# A nanobody against a BrnT family toxin

The starting design is a nanobody modelled against a BrnT family toxin from a Deltaproteobacteria bacterium. No binder described here has been made or assayed, and all structures and binding effects are predictions.

Target sequence: MRFRELEAEWDDDNIEHIARHGVTPEEVEEIVYEDCYPSWIVRGRRRGIKETRWTVFGQTCAGRYLIAVIAPYTQRGVWRAVTARDMEHHTRRRYQQWRRS

Starting nanobody, numbered sequentially along the chain: QVQLQESGGGLEQPGGSLRLSCATSGVSDDVLFLGWYRQAPGKQRELVATFFLGTGTDYADFVEGRFTISRDNAKNTVYLQMNGLRPEDTAVYYCHAELLDDDEDELKNYWGQGTQVTVSS

A model of the two together, with the target as the first chain:
């Protein structure tokens, strides 16, 4: 499923959570929707009764390299950020290699 | 509870070989990174070799094809085969994992206690 058909759902809880890493809702949306650069989107395993988590490696339009974990709620038509932060050096190197291939 | 326990370090001669093992528990199938770092005295901890997203591999440039990372999922163990050992490979080698902690909703790094590798001159 492409996440472009889902809306981002934000509340005080997940906004504050990603703010711990200096990340804004707009930045997460940029990488999930691939506004400026392609994102590497990887499906996780099902976690009991919880929704499947997806990991997104992407670059914001301002050039920031982010990793985010998101959860889709397709019957509600939304997705939610679980966490997001800057890529560490080895993650950024791997994402750049992926993007060149 | 994530646990990582290394073994297999020791003393070797230049050109020798060692195989390091890391017994893992609590490491999920969707681990982002699972592999090996090292730290020599007075130096920063540095990547040696790692699996990325289960199947991809990355090696540091200094490995120069001498080391091979592998895993046995049935035994929950990751290995580092070290060949062509040099005195500059002397370091404490650490098993490392990075994965999502579902309780805190954070990507976290986990480290073993380390195993000493010493290559005599």
């Amino acid at each position: 499923m492409r996440f472009r058909e889902l809306e981002a759902e934000w509340d005080d809880d997940n906004i504050e959570h990603i703010a711990r890493h200096g990340v804004t809702p707009e930045e997460v949306e940029e990488i999930v929707y691939e506004d400026c650069y392609p994102s590497w989107i990887v499906r996780g395993r099902r976690r009991g009764i919880k929704e499947t988590r997806w990991t997104v490696f992407g670059q914001t339009c301002a050039g920031r390299y982010l990793i985010a974990v998101i959860a889709p709620y397709t019957q509600r038509g939304v997705w939610r950020a679980v966490t997001a932060r800057d890529m560490e050096h080895h993650t950024r190197r791997r994402y750049q290699q992926w993007r060149r291939s | 509870q994530v646990q990582l326990q290394e073994s297999g370090g020791g003393l070797e001669q230049p050109g020798g070989s060692l195989r390091l093992s890391c017994a893992t528990s609590g490491v999920s199938d969707d681990v982002l990174f699972l592999g090996w770092y090292r730290q020599a005295p007075g130096k920063q901890r540095e990547l040696v070799a790692t699996f990325f997203l289960g199947t991809g591999t990355d090696y540091a440039d200094f490995v120069e094809g001498r080391f091979t990372i592998s895993r046995d999922n049935a035994k929950n163990t990751v290995y580092l085969q070290m060949n062509g050992l040099r005195p500059e490979d002397t370091a404490v080698y650490y098993c490392h994992a990075e994965l999502l902690d579902d309780d805190e909703d954070e990507l976290k790094n986990y480290w073993g206690q380390g195993t000493q590798v010493t290559v005599s001159s």

The nanobody lays its three CDR loops across the toxin's sheet and neighbouring helices. In CDR1, Asp29 and Asp30 pair with target Arg45 and Arg47, while Phe33 rests on target His90 and Thr91. In CDR2, Phe52 and Leu53 cover target Trp40, Val42 and Phe57. CDR3 places Leu100 and Leu107 around target Val69, and its acidic Glu98, Asp102, Asp105 and Glu106 meet target arginines.

Each variant carries one replacement and is compared with the parent, the best design up to that point.

## T57I

T57I is predicted to be tolerated, with about the same rank as the parent. Neither threonine nor isoleucine at this CDR2 position touches the target steadily, so the added hydrophobicity appears to go unused. The parent stays.

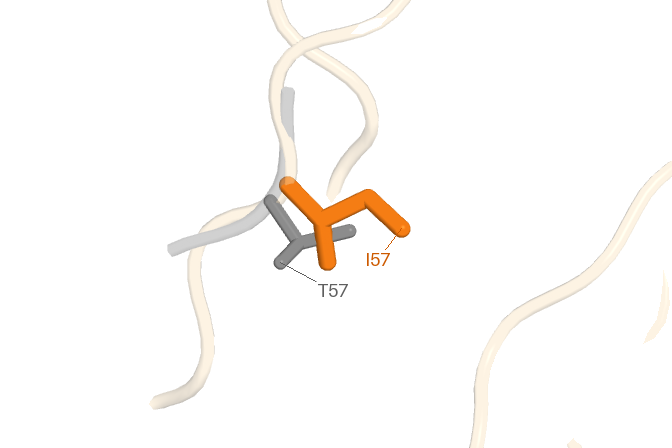
T57I, with the old side chain gray and the new one orange; target residues, blue in these close-ups, are too distant to be drawn here. Only one of the repeated predictions is pictured each time, with dashes for its possible hydrogen bonds; some don't hold up in repeat predictions, and the text doesn't count them.

## L107M

L107M ranks lower and is dropped. In CDR3, Leu107 packs against target Ile67, Val69 and Arg85. Methionine reaches target Thr83 but gives up Val69, suggesting that branched leucine fits this patch better than a flexible, unbranched chain.

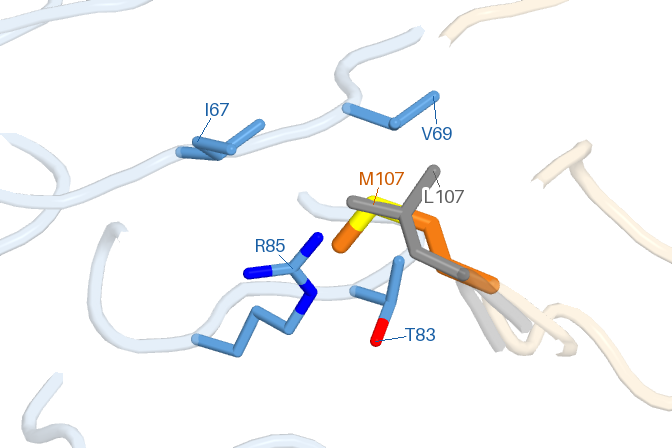
L107M beside target Ile67, Val69, Thr83 and Arg85.

## G56I

G56I is predicted to be advantageous and becomes the parent. Gly56 of CDR2 only grazes target Arg94, whereas isoleucine lies against target Trp40. Covering the indole ring with a nonpolar side chain probably extends the hydrophobic contact begun by binder Phe52.

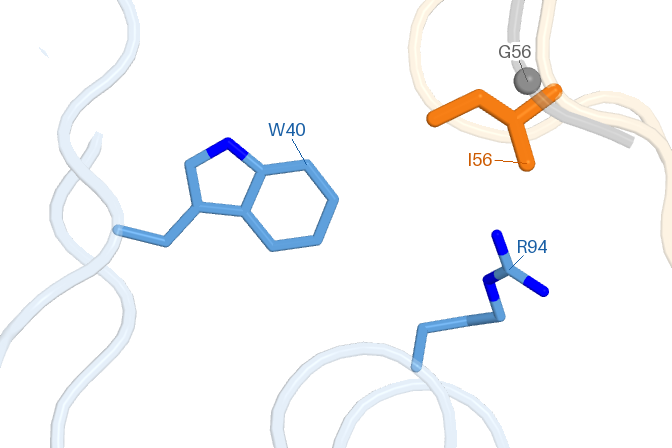
G56I with target Trp40 and Arg94.

## L32F

With L32F, the modelled interaction gets much weaker, and the variant is discarded. Leu32 of CDR1 brushes target Thr55, Phe57 and Ile67; phenylalanine settles on Thr55 alone. CDR3 contacts also rearrange, with binder Leu107 losing target Val69, but these changes do not clearly explain so large a penalty.

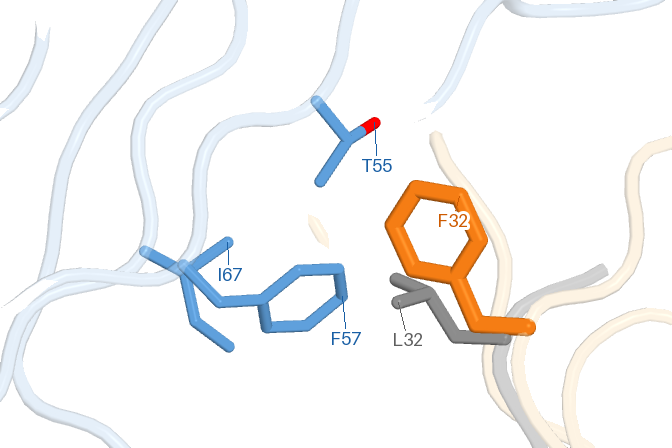
L32F near target Thr55, Phe57 and Ile67.

## T57I again

Repeated on the current parent, T57I leaves the rank about level and is not kept. The position still has no steady target contact. Binder Glu106 loses its salt bridge to target Arg20 without evident cost.

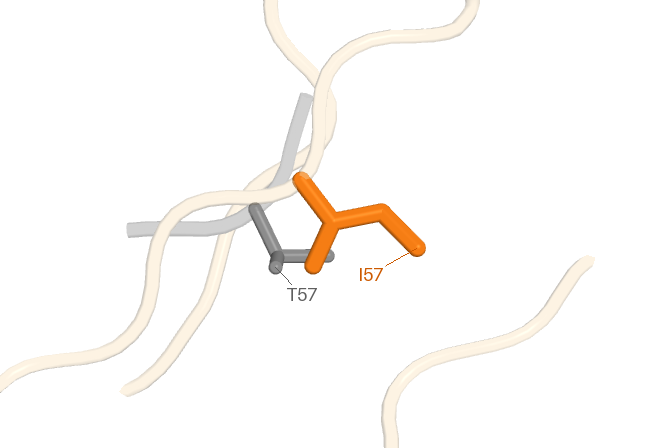
T57I, with no target residue near enough to draw.

## D105N

D105N performs like the parent in silico, so aspartate stays. Asparagine gives up this CDR3 position's salt bridge to target Arg53, but still packs on target Val82, keeps the backbone hydrogen bond to target His17 and adds one to Thr83. The charge seems dispensable.

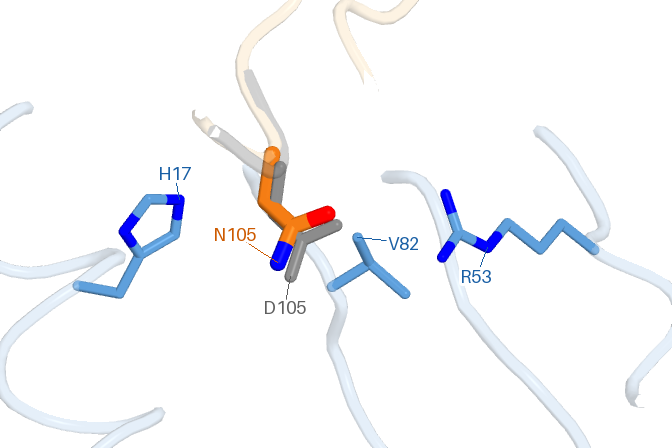
D105N among target His17, Arg53 and Val82.

## L100E

L100E underperforms in silico and is set aside. Glutamate preserves the packing of this CDR3 leucine on target Arg53 and Val69 and adds salt bridges to target Arg46 and Arg53. The cost of stripping water from a charge beside valine may outweigh those ion pairs.

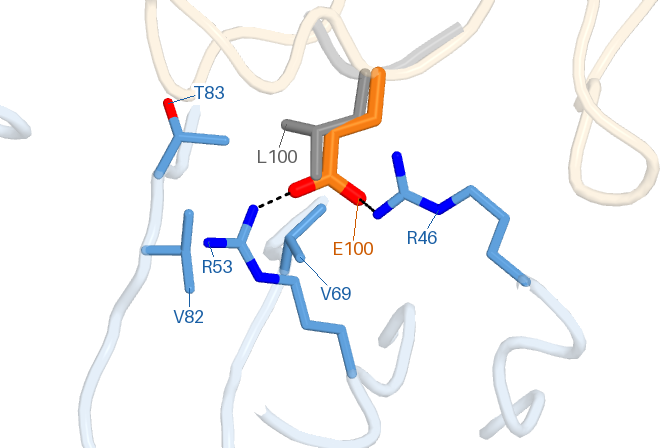
L100E with target Arg46, Arg53, Val69, Val82 and Thr83.

## F52L

F52L is predicted to be tolerated but offers no gain, and the parent remains. Leucine loses phenylalanine's contact with target Arg94 while still covering target Trp40 and Phe57. Nonpolar packing on these rings may matter more than aromaticity in this part of CDR2.

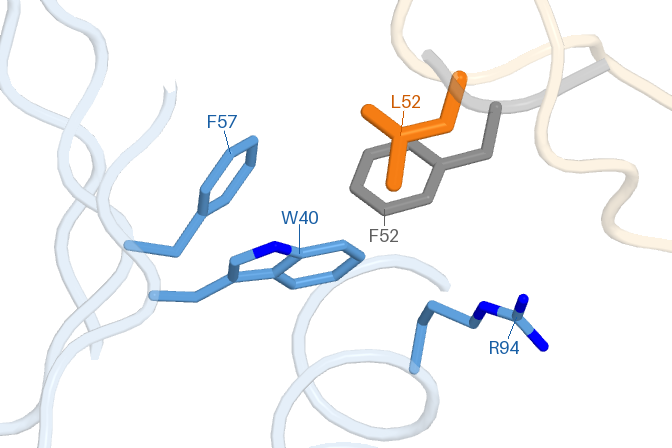
F52L against target Trp40, Phe57 and Arg94.

## I56L

The rank hardly moves with I56L, and isoleucine is retained. Both isomers pack on target Trp40, which suggests that the ring accepts an aliphatic partner with either branching pattern.

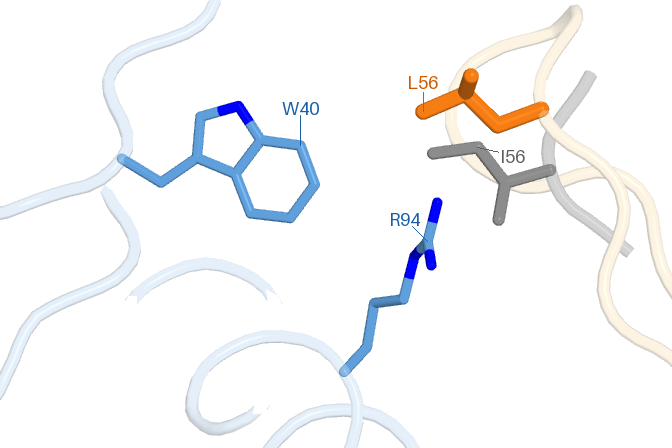
I56L near target Trp40 and Arg94.

## L100K

L100K is predicted to be severely damaging and is rejected. The variant cannot be placed reliably on the target, so its contacts are unknown. Leucine lies against target Arg53 and Val69, where a positive charge would plausibly be both repelled and poorly hydrated.

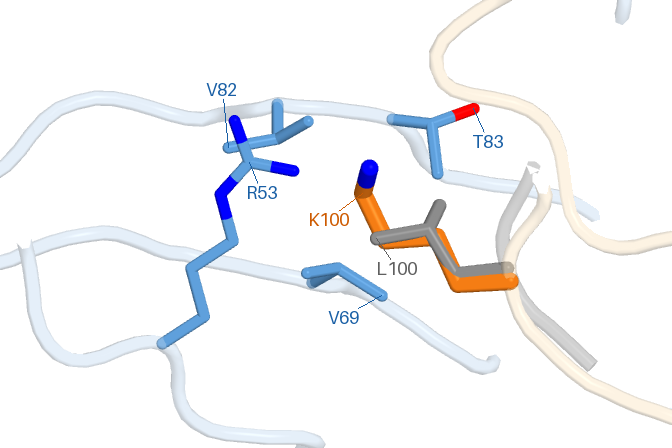
L100K at the site of target Arg53, Val69, Val82 and Thr83.

## L107D

L107D ranks far worse and is not carried forward. Aspartate forms a salt bridge with target Arg85 but abandons leucine's packing on target Ile67 and Val69. The nanobody shifts, and binder Leu100 and Asp105 both lose target Arg53. Nonpolar packing at 107 probably holds CDR3 in place.

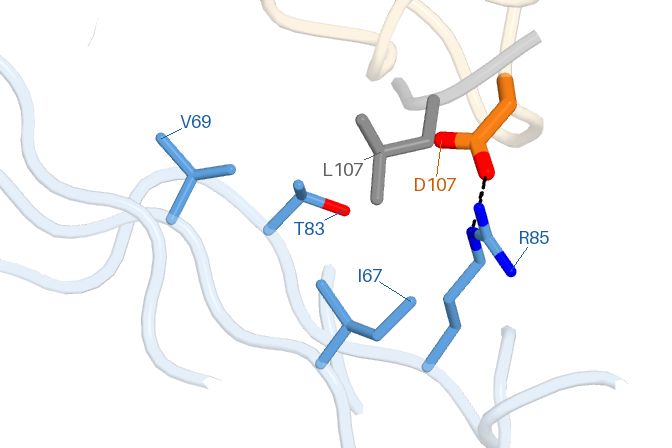
L107D with target Ile67, Val69, Thr83 and Arg85.

## E98F

E98F outperforms the parent in silico and takes its place. Glu98 of CDR3 pairs with target Arg85 but also sits near the like charge of target Glu88. Phenylalanine does neither and only skims target Ile67, while binder Leu107 gains packing on target Thr83 and a backbone hydrogen bond to Arg85. Relief of repulsion and a better-seated loop may account for the gain.

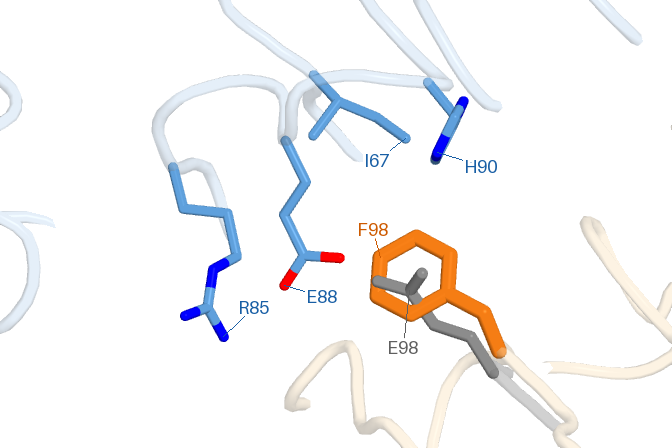
E98F among target Ile67, Arg85, Glu88 and His90.

## L32Y

L32Y ranks about level with the parent, which is kept. Leucine now packs on target Thr55; tyrosine does too, adding a hydrogen bond to it and packing on target Phe57. Bulk alone is therefore unlikely to explain the L32F penalty. The hydroxyl may help, although the two variants have different parents.

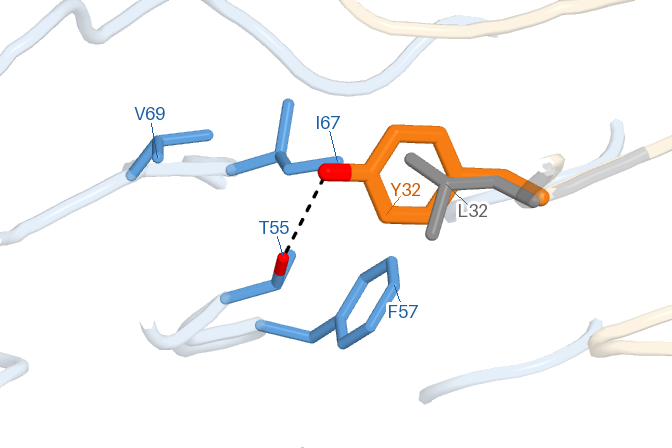
L32Y beside target Thr55, Phe57, Ile67 and Val69.

## F52Y

The modelled interaction gets weaker with F52Y, so phenylalanine stays. Tyrosine hydrogen-bonds to target Arg94 and keeps target Trp40, but loses target Phe57. Since the tolerated leucine retains both rings, the missing Phe57 contact is a likely cause.

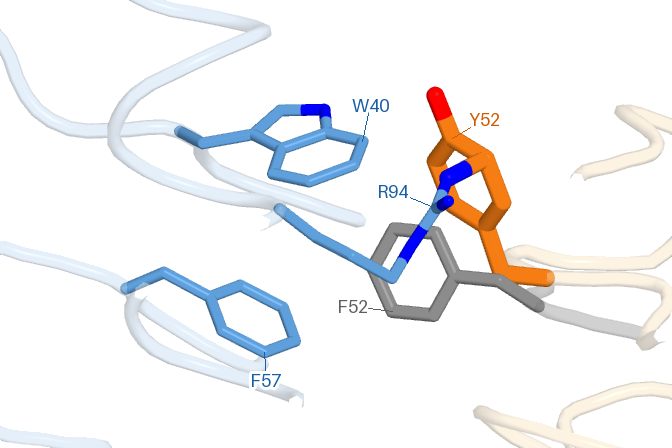
F52Y with target Trp40, Phe57 and Arg94.

## T55E

T55E makes little predicted difference and is not adopted. Neither side chain at this CDR2 position contacts the target steadily. Even on an arginine-rich surface, an extra acid seems to offer little without a partner in reach.

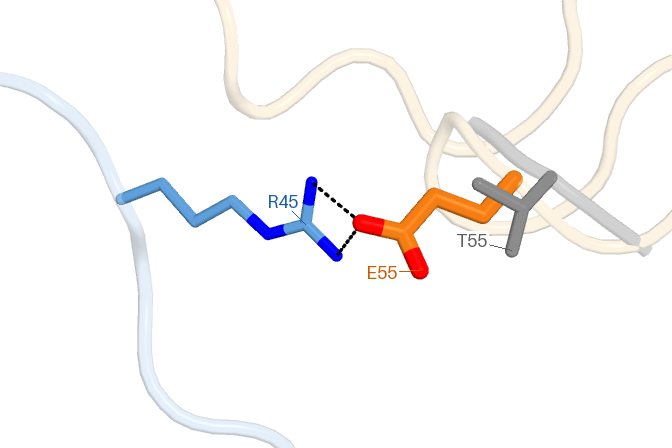
T55E and target Arg45.

## D105K

D105K is predicted to be tolerated, leaving the parent unchanged. The salt bridge to target Arg53 gives way to a like-charge encounter, yet packing on target Val82 and the backbone hydrogen bond to His17 persist, with another added to Thr83. These contacts need no particular charge, which may explain the tolerance.

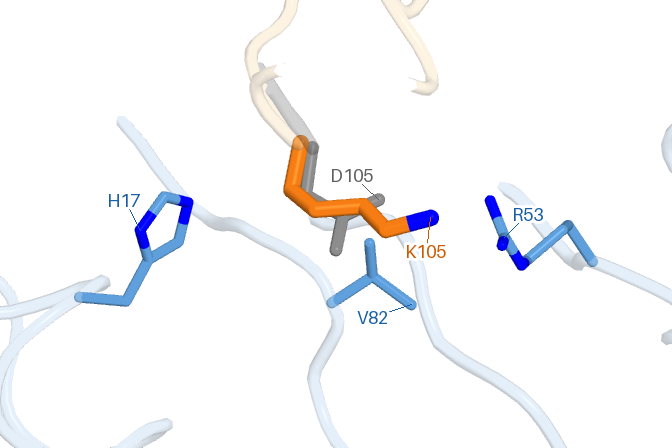
D105K near target His17, Arg53 and Val82.

## D105Q

D105Q ranks alongside the parent and is not kept. Glutamine forgoes the salt bridge to target Arg53 but preserves the backbone bond to His17 and the packing on Val82, the features shared by every residue tried here.

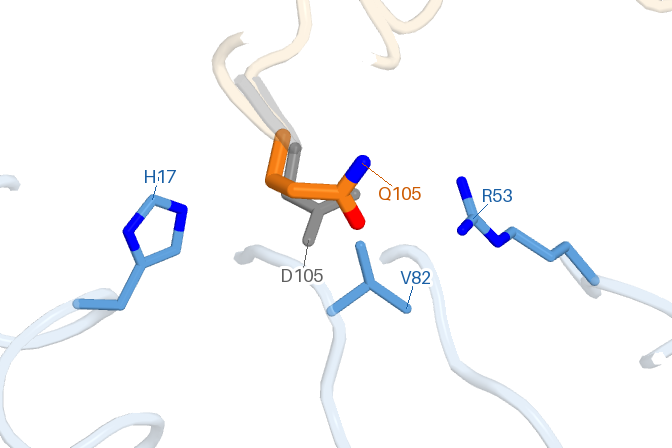
D105Q with target His17, Arg53 and Val82.

## L107Y

L107Y is predicted to be damaging, and leucine remains. Tyrosine keeps target Ile67, Val69 and Arg85 but loses target Thr83, as does the neighbouring binder Glu106. Contacts in CDR1 and CDR2 shift too, suggesting that the larger ring fits only by disturbing its surroundings.

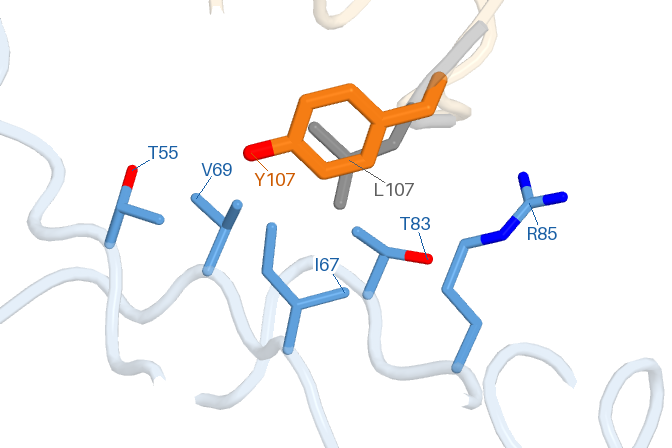
L107Y among target Thr55, Ile67, Val69, Thr83 and Arg85.

## F33K

F33K ranks higher and becomes the parent. Phe33 of CDR1 packs on target His90 and Thr91; lysine keeps the His90 packing and adds a hydrogen bond to it. Binder Phe52 now reaches His90 and Thr91, and binder Leu53 gains target Phe57. The slimmer side chain may let CDR2 settle closer.

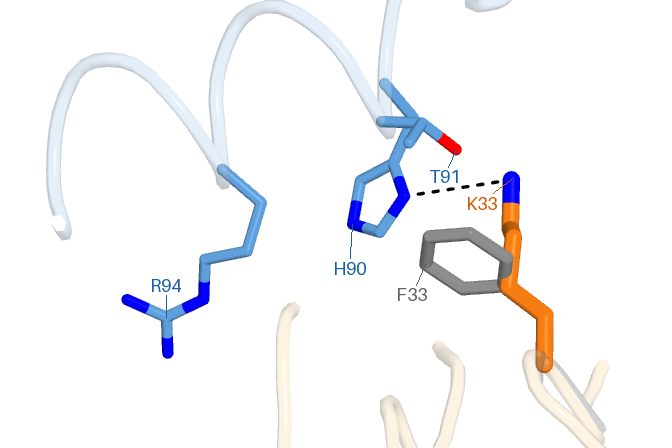
F33K beside target His90, Thr91 and Arg94.

## The final design

The best design overall combines G56I, E98F and F33K, and ranks far better than the start, with a confidently predicted interface.

Final sequence: QVQLQESGGGLEQPGGSLRLSCATSGVSDDVLKLGWYRQAPGKQRELVATFFLGTITDYADFVEGRFTISRDNAKNTVYLQMNGLRPEDTAVYYCHAFLLDDDEDELKNYWGQGTQVTVSS

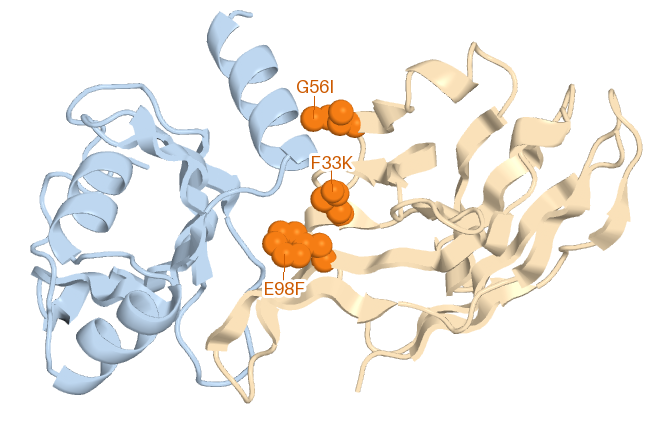
The final complex, with the target pale blue, the binder pale orange and the side chains that differ from the start as orange spheres.

## What this target wants

The predictions favor nonpolar cover for two patches on the toxin's sheet. Target Trp40, Val42 and Phe57 are met by binder positions 52, 53 and 56, with phenylalanine or leucine suiting 52 and isoleucine or leucine suiting 56. The patch around target Ile67 and Val69 prefers leucine at binder positions 100 and 107. Nearby, phenylalanine is favored over glutamate at 98, and lysine over phenylalanine at 33, where it hydrogen-bonds to target His90.

Binder Asp58, Asp102 and Glu106 form salt bridges with target arginines in the final model, though none is varied to test its worth. Position 105 accepts acidic, neutral or basic polar side chains, and the replacements at binder positions 55 and 57 change little.

The models argue against charge at binder positions 100 and 107, even when it creates a salt bridge. They also disfavor methionine or tyrosine at 107, tyrosine at 52 and phenylalanine at 32. Despite its many arginines, this target is predicted to reward well-fitted packing more than added ion pairs.